# Shaping an antibody against a DUF2187 protein

A loop tyrosine, with a glutamate beside it and two arginines nearby, marks this site on a DUF2187 domain-containing protein from Bacillaceae. The binder is an antibody Fv, numbered sequentially along each chain. However plausible they look, all structures and binding effects here are computed, not measured.

Target: MANIGDVVEFKRRDLNIIGKVSLVKELSCIVDIDLDVATYFGYETPKTVVRHGNYKIISSPESVYSSKLHAAEL

Starting design and first lead: VH: QVQLQESGPGLVKPSQTLSLTCSFSGFSLSTPGMAVGWIRQPSGKGLEWLAHIYYDDEKYYNPSLKSRLTISKDTSKNQVSLKITSVTAADTAVYFCAHRNTDEDFFAYWGQGTLVTVSS VL: DIQMTQSTSSLSASVGDRVTITCRASQSYDLPVNWYQQKPGKAVKLLIYYDISLLSGVPSRFSGSGSGTDYTLTISSLQQEDFATYFCQQDYDGLFTFGQGTKLEIK

Backbone model:
């Protein structure tokens, strides 16, 4: 289970999405995503809900990685 | 600029079928993830979710009302329709349609609502 | 059975007051809570999503907080345009549930 500030990877509609956890709920977390990703999916905001178990933690708060849209893995 | 507008009969007699239409712009139900739902509000009361339909024709209904509800879409006309059978006075309410994305847990854009009164 | 309860149906306040509106979920699933504003004869508007996040264009005097079963909407300095009815909402596996609303009236 992720913590606030973790960088996570999850899949939606055949795209791998990278984002940063901004809130942890009991069944899910809220993930901050790039504005370009949010625009692509038609989200109202640059945040989305990801259920626990549907993401992979790829770094923790002391990481120098920035969250960035991985251009479509097509 | 997402906009939604409801249209309905205004007055419906008990036992008849209530039919509602939501016309929208600023998005298309041909776009993956897009959905339109219906919520109602009886006078002086809270909001009750009724149903929503996704771009791929997947449908969700409030379980307590499911046997009386039918939601459908016409993607080419940017319209979603709701039918409620066997209406009673308890179905008197303002009916809203609203837009959501499948990956969001809220309705971001709402119509202004249309009043339907069930009366003999 | 998931229910959202707003224990106060009506609340009177004056311009400039700090106002707190509460919402309680019947189950401790700690689901995200969203808040909506409705003025008479107007469309319902989303204000706060995912507990604490303000929708673009919502004044910073609005804030959300809470976890577990207890959630609040706070208006730090009430303005004339804030007199409205406020609803909380959760989504549990596609089943949307709204609170019954709290009407905020001018004192």
């Amino acid at each position: 289970m992720a913590n606030i500030g973790d960088v996570v990877e999850f899949k939606r509609r055949d795209l791998n999405i990278i984002g940063k956890v901004s809130l942890v709920k009991e069944l899910s977390c809220i993930v901050d995503i790039d504005l370009d990703v949010a625009t692509y999916f038609g989200y109202e905001t640059p945040k989305t809900v990801v259920r626990h178990g549907n993401y992979k933690i790829i770094s923790s708060p002391e990481s120098v990685y920035s969250s960035k849209l991985h251009a479509a893995e097509l | 600029q997402v906009q939604l507008q409801e249209s309905g009969p205004g007055l419906v007699k008990p036992s008849q079928t209530l039919s509602l239409t939501c016309s929208f712009s600023g998005f298309s139900l041909s776009t993956p993830g897009m959905a339109v739902g219906w919520i109602r509000q009886p006078s002086g009361k809270g909001l009750e979710w009724l149903a929503h339909i996704y771009y791929d024709d997947e449908k969700y209904y409030n379980p307590s009302l499911k046997s009386r509800l039918t939601i459908s879409k016409d993607t080419s006309k940017n319209q979603v329709s709701l039918k409620i059978t066997s209406v009673t006075a308890a179905d008197t309410a303002v009916y809203f349609c609203a837009h959501r994305n499948t990956d969001e847990d809220f309705f971001a854009y709402w119509g202004q609502g249309t009043l339907v009164t069930v009366s003999s | 059975d998931i229910q959202m309860t707003q224990s106060t149906s009506s609340l009177s306040a004056s311009v400039g007051d700090r106002v707190t509106i509460t919402c309680r979920a019947s189950q401790s699933y700690d689901l995200p809570v969203n808040w909506y504003q409705q003025k008479p004869g107007k469309a319902v508007k989303l204000l706060i999503y995912y507990d604490i996040s303000l929708l673009s264009g919502v004044p910073s005097r609005f804030s959300g907080s809470g976890s577990g079963t207890d959630y609040t909407l706070t208006i730090s300095s009430l303005q004339q345009e804030d007199f409205a009815t406020y609803f909380c909402q959760q989504d549990y596996d596609g089943l949307f549930t709204f609170g019954q609303g709290t009407k905020l009236e001018i004192k």

## The loops around the target's charged residues

Round 1. True or false: heavy-chain G33->D with light-chain Y29->R and P32->L would cost predicted binding.

Prediction: True, a great deal. Originally, light-chain P32 rests against target K25, while the other two residues only graze the target. The variant cannot be placed reliably, and no single mutation can be blamed.

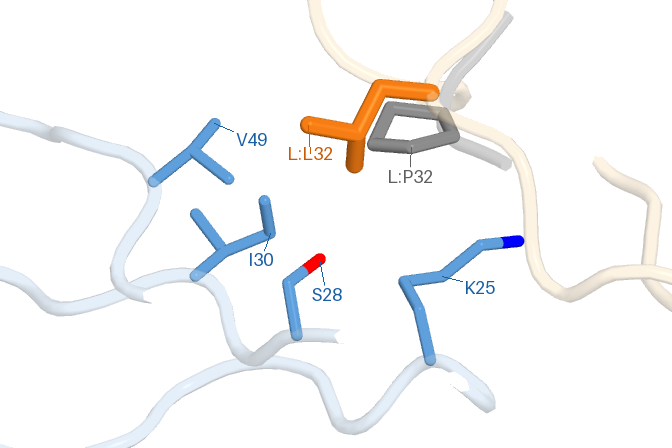
Light-chain P32->L overlaid on the earlier pose, with the old side chain gray, the new one orange and target K25, S28, I30 and V49 blue. Each close-up shows one of several predicted models, with close polar atoms joined by dashes; the text goes by what most predictions agree on, which may be fewer bonds.

Round 2. Claim: a variant with heavy-chain M34->V, N101->Y and D103->W matches the current lead in predicted binding. True or false?

Prediction: False; it binds far worse. In the lead, M34 skims the target, N101 hydrogen-bonds to target F41's backbone, and D103 forms salt bridges with target R12 and R13. No dependable complex emerges, perhaps because bulky rings disrupt these polar contacts.

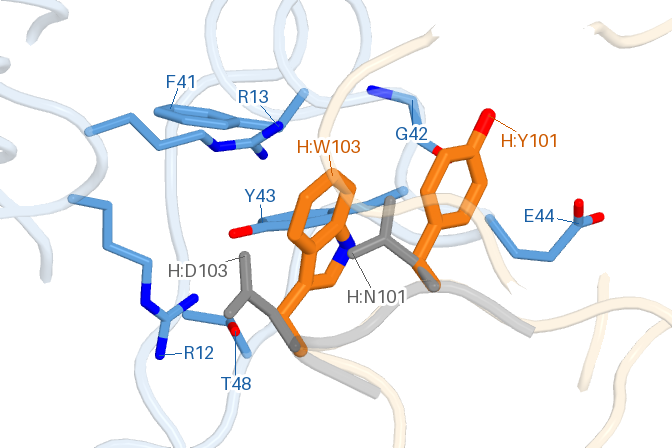
Heavy-chain D103->W and N101->Y overlaid on the earlier pose, near target R12, R13, F41 and Y43.

Round 3. Would dropping light-chain S53->P from the panel mean missing a better binder?

Prediction: No; binding declines sharply. The serine lies against target K47, whereas the variant has no clear docking position. Proline may distort CDR-L2 by restricting its backbone.

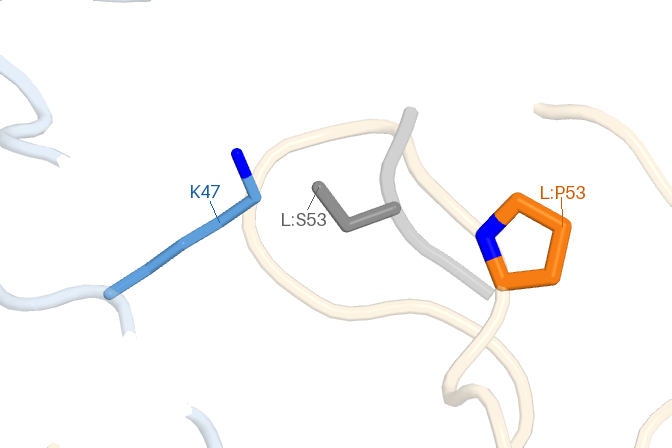
Light-chain S53->P overlaid on the earlier pose, near target K47.

Round 4. Is it true that light-chain D93->Y gives poorer predicted binding than the current lead?

Prediction: Yes, much poorer. The aspartate forms a salt bridge with target R51, which a neutral tyrosine cannot do. Lost charge or added bulk may explain why the variant's placement is uncertain.

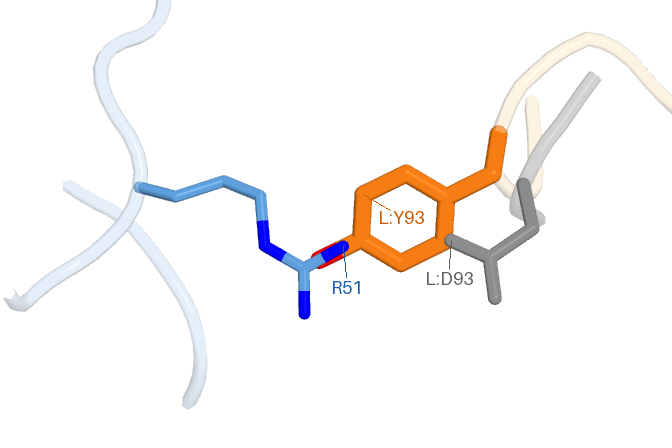
Light-chain D93->Y overlaid on the earlier pose, near target R51.

Round 5. How does predicted affinity change with heavy-chain D103->M?

Prediction: It falls steeply. The aspartate pairs with target R12 and R13 and hydrogen-bonds to target Y43. Uncharged methionine probably cannot sustain that network, and no trustworthy arrangement appears.

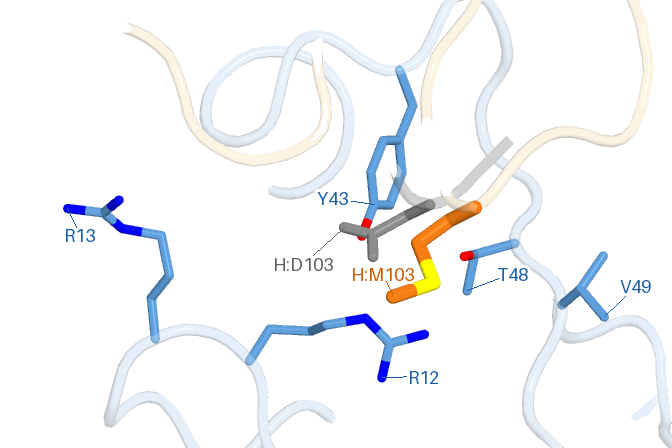
Heavy-chain D103->M near target R12, R13 and Y43.

Round 6. Is binding preserved, improved or reduced following heavy-chain D103->S with light-chain D30->N and Y49->L?

Prediction: Greatly reduced, with no convincing complex. The mutations remove the acids facing target R12, R13 and K25, plus a framework ring lying against target T45 and K47. Any of these losses could contribute.

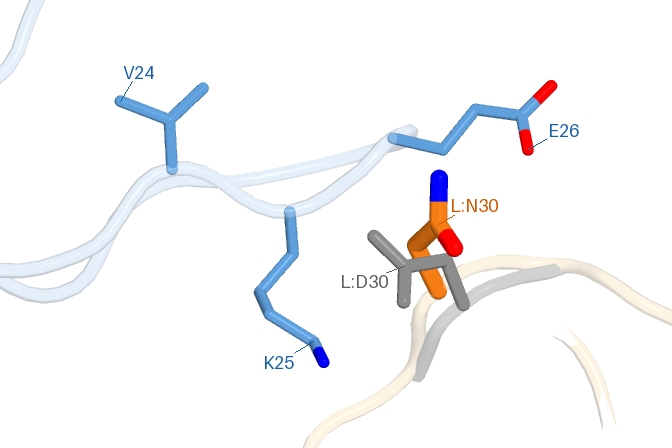
Light-chain D30->N overlaid on the earlier pose, near target V24, K25 and E26.

## CDR-L2 and CDR-H3

Round 7. True or false: light-chain L55->H would cost predicted binding.

Prediction: False; binding stays about level. Leucine only brushes target E44 and T45, while histidine presses against E44 and hydrogen-bonds to it. The extra bond brings no evident benefit, so the starting design remains the lead.

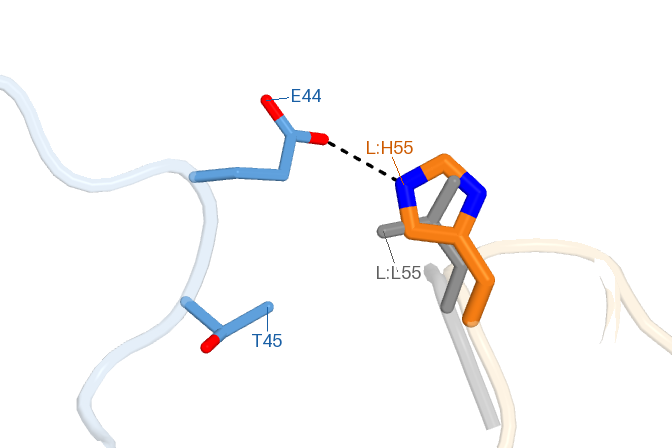
Light-chain L55->H near target E44 and T45.

Round 8. Claim: the light-chain S53->F variant and the current lead are predicted to bind about equally. True or false?

Prediction: False; the variant binds better and becomes the lead. Serine reaches only target K47, but phenylalanine also covers S22, L23 and I30. Burying this partly hydrophobic strand surface probably supplies the gain. Light-chain D51 also settles against target K25.

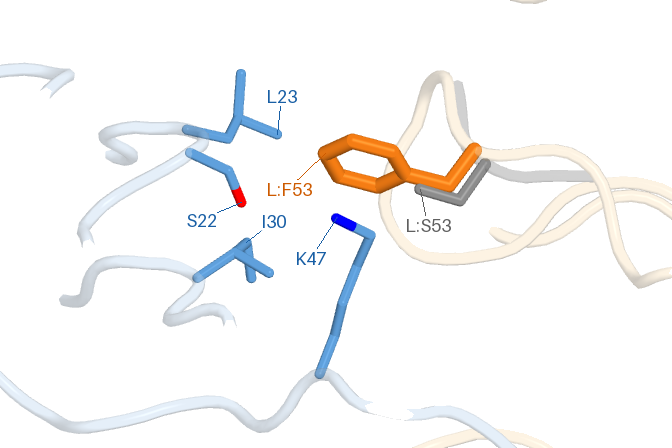
Light-chain S53->F near target S22, L23, I30 and K47.

Round 9. Would leaving out heavy-chain D103->Y mean missing a better binder?

Prediction: No; binding declines. Tyrosine still touches target R12 and Y43, and its backbone gains hydrogen bonds to target T48 and V49. These apparently fail to repay the lost arginine salt bridges and hydrogen bond to Y43.

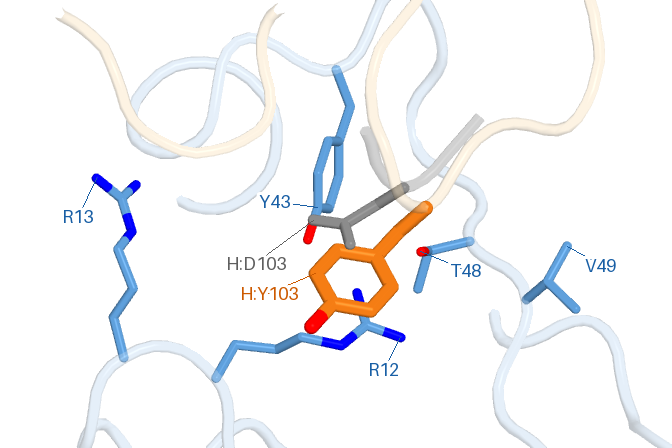
Heavy-chain D103->Y near target R12, R13, Y43, T48 and V49.

Round 10. Is it true that light-chain Y50->F weakens predicted binding relative to the current lead?

Prediction: Yes, binding weakens. Both rings lie against target I30, K47 and V49, so the contacts do not explain why removing the hydroxyl matters.

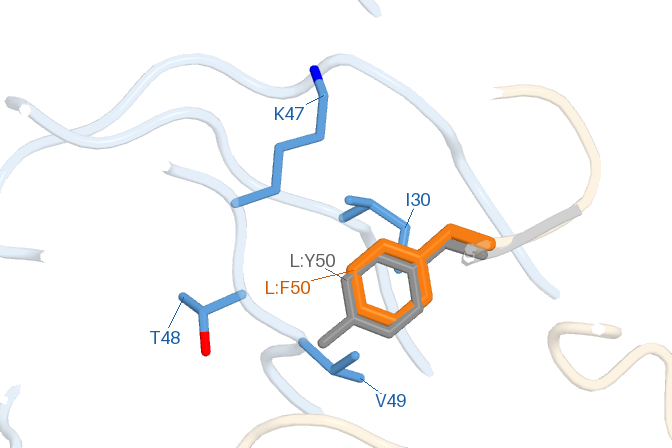
Light-chain Y50->F near target I30, K47, T48 and V49.

Round 11. What happens to predicted affinity with heavy-chain F106->N?

Prediction: It drops sharply, and the variant cannot be positioned with confidence. The phenylalanine makes only glancing contact with target E44, so its role may be to support the antibody's own structure.

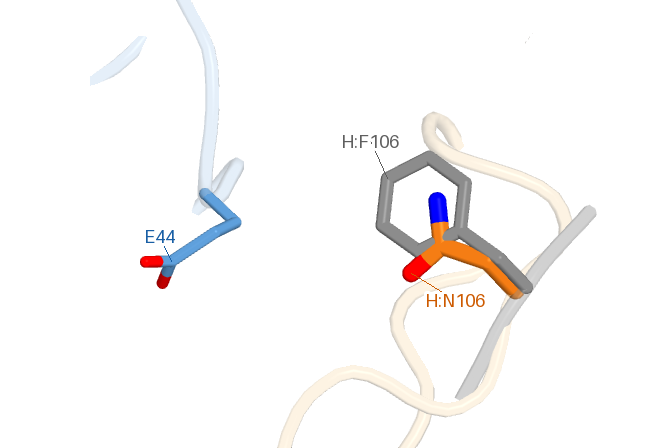
Heavy-chain F106->N overlaid on the earlier pose, near target E44.

Round 12. Is binding preserved, improved or reduced following light-chain F53->Q?

Prediction: Greatly reduced, leaving the binding geometry unresolved. Flexible, polar glutamine is presumably a poor substitute for a ring covering target S22, L23, I30 and K47.

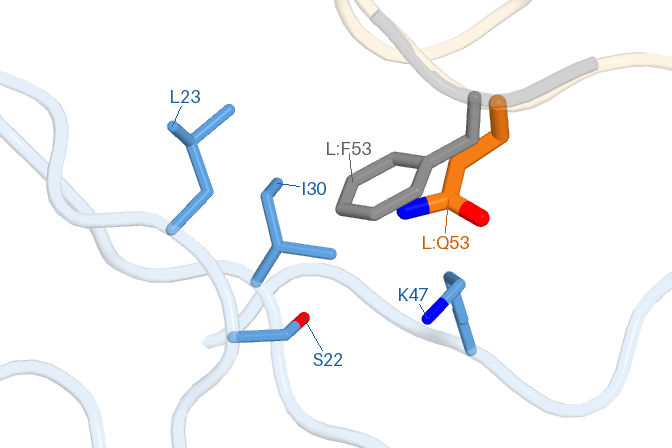
Light-chain F53->Q overlaid on the earlier pose, near target S22, L23, I30 and K47.

Round 13. True or false: heavy-chain E104->Q would cost predicted binding.

Prediction: False; binding improves, and this variant becomes the lead. Glutamine keeps the hydrogen bond to target E44's backbone and adds others to the backbones of T45 and K47 and the side chain of T45. Its amide can donate hydrogen bonds and probably relieves repulsion from E44. Heavy-chain H99 and D103 also gain hydrogen bonds to target E44 and T48, respectively.

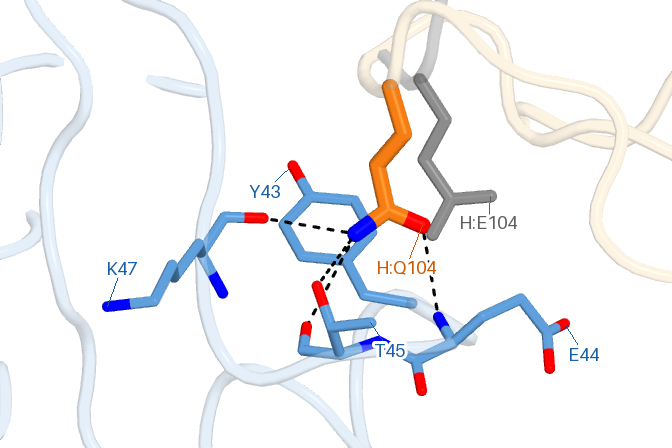
Heavy-chain E104->Q near target Y43, E44, T45 and K47.

Round 14. Claim: the heavy-chain D103->E variant matches the current lead in predicted binding. True or false?

Prediction: True, approximately. Glutamate keeps the aspartate's contacts, including the bridges to target R12 and R13, suggesting that charge matters more than length. Light-chain D93 regains its intermittent bridge to target R51, but the lead is unchanged.

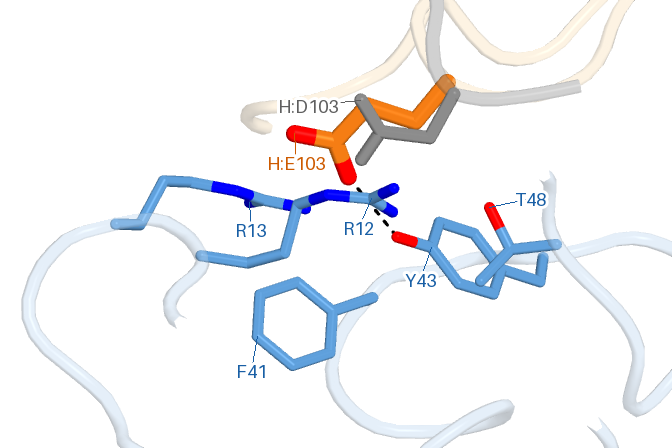
Heavy-chain D103->E near target R12, R13, Y43 and T48.

## The rim and the light-chain face

Round 15. Would skipping light-chain Y29->L mean missing a better binder?

Prediction: No; it binds about the same and is not adopted. Either side chain merely skims target E26 and L27, so little seems to be at stake.

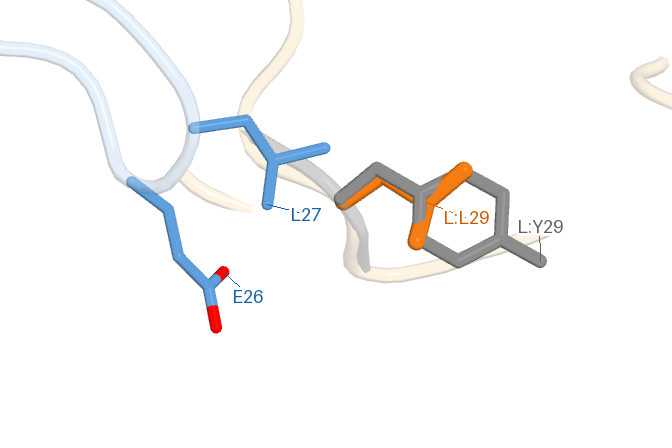
Light-chain Y29->L near target E26 and L27.

Round 16. Is it true that heavy-chain P32->Y with light-chain D51->E and F53->V gives poorer predicted binding than the current lead?

Prediction: Yes, far poorer. Light-chain E51 keeps the bridge to target K25 but loses the packing against L23 and K25, and V53 reaches only target K47. Heavy-chain Y32 leans on target R13, while heavy-chain D103 loses its bridge to that arginine. The mutations' effects cannot be separated.

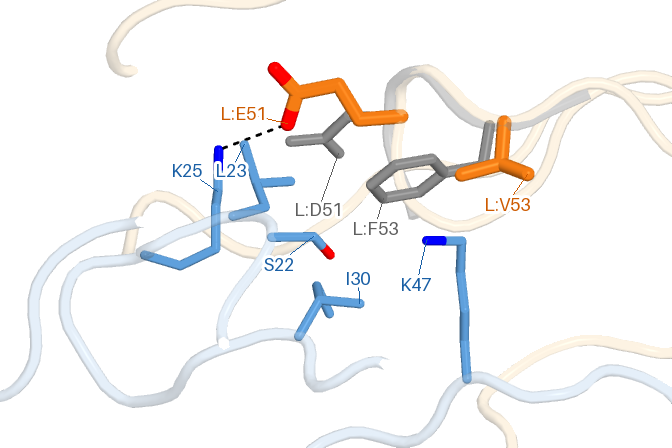
Light-chain F53->V and D51->E near target S22, L23, K25, I30 and K47.

Round 17. How does predicted affinity respond to heavy-chain Y54->E, R100->G and T102->V?

Prediction: It rises, and all three mutations join the lead. Positions 54 and 100 have no lasting target contact before or after, and 102 only grazes target R13. Light-chain D93 recovers its bridge to target R51, while heavy-chain H99 loses its bond to target E44. These contacts do not clearly explain the gain.

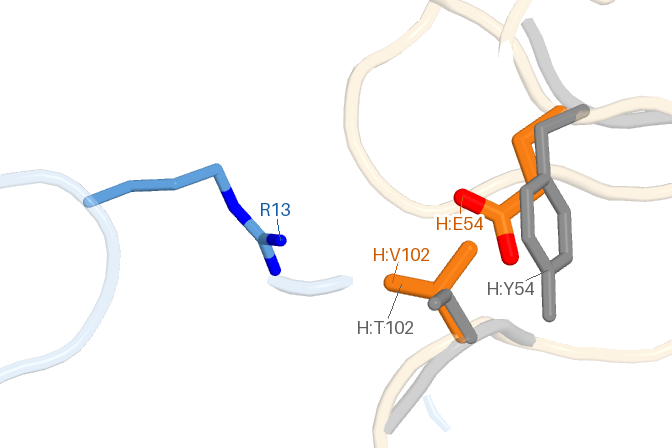
Heavy-chain T102->V and Y54->E, with target R13.

Round 18. Is binding preserved, improved or reduced following light-chain P32->Y, Y50->L and D93->E?

Prediction: Greatly reduced. The new Y32 extends from target K25 to I30 and V49 and hydrogen-bonds to S28. However, L50 loses contact with target K47 and V49, E93 misses target R51, and light-chain D30 loses its bridge to target K25. The losses seem to outweigh the new contacts.

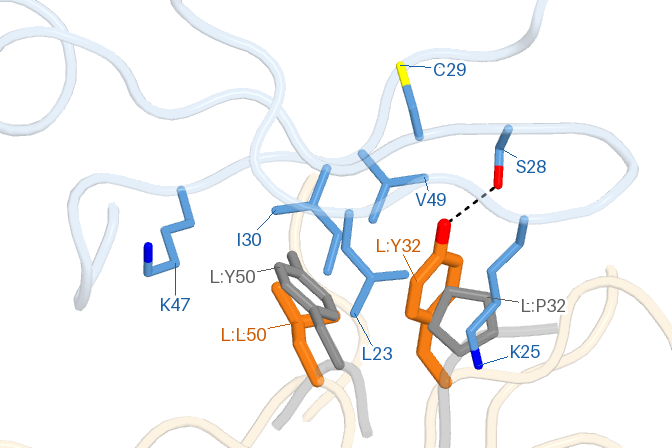
Light-chain P32->Y and Y50->L near target K25, S28, I30, K47 and V49.

## The whole interface

The best design comes from round 17 and is predicted to bind far better than the start, with a confidently modelled interface. It carries light-chain S53->F and heavy-chain Y54->E, R100->G, T102->V and E104->Q.

Final design: VH: QVQLQESGPGLVKPSQTLSLTCSFSGFSLSTPGMAVGWIRQPSGKGLEWLAHIEYDDEKYYNPSLKSRLTISKDTSKNQVSLKITSVTAADTAVYFCAHGNVDQDFFAYWGQGTLVTVSS VL: DIQMTQSTSSLSASVGDRVTITCRASQSYDLPVNWYQQKPGKAVKLLIYYDIFLLSGVPSRFSGSGSGTDYTLTISSLQQEDFATYFCQQDYDGLFTFGQGTKLEIK

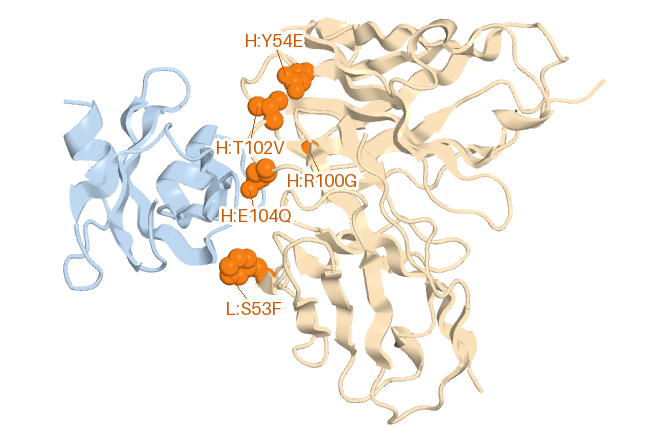
The final complex, with the target pale blue, the binder pale orange and side chains that differ from the start as orange spheres.

What does this target want from a binder?

On the heavy chain, the predictions favor an acid of either length at 103, facing target R12, R13 and Y43, and a neutral amide at 104, bonding to the backbone of target E44, T45 and K47. Heavy-chain N101 and Y109 add hydrogen bonds nearby.

On the light chain, they favor phenylalanine at 53 over the strand surface around target L23, and tyrosine at 50 against target I30, K47 and V49. Light-chain D30 and D51 pair with target K25, and light-chain D93 with target R51, although of these only D93 is tested alone.

The predictions argue against neutral residues at heavy-chain 103, proline or glutamine at light-chain 53, tyrosine at light-chain 93, and removing the hydroxyl of light-chain Y50. They also favor keeping heavy-chain F106, a reminder that a residue with little target contact is not always free to change.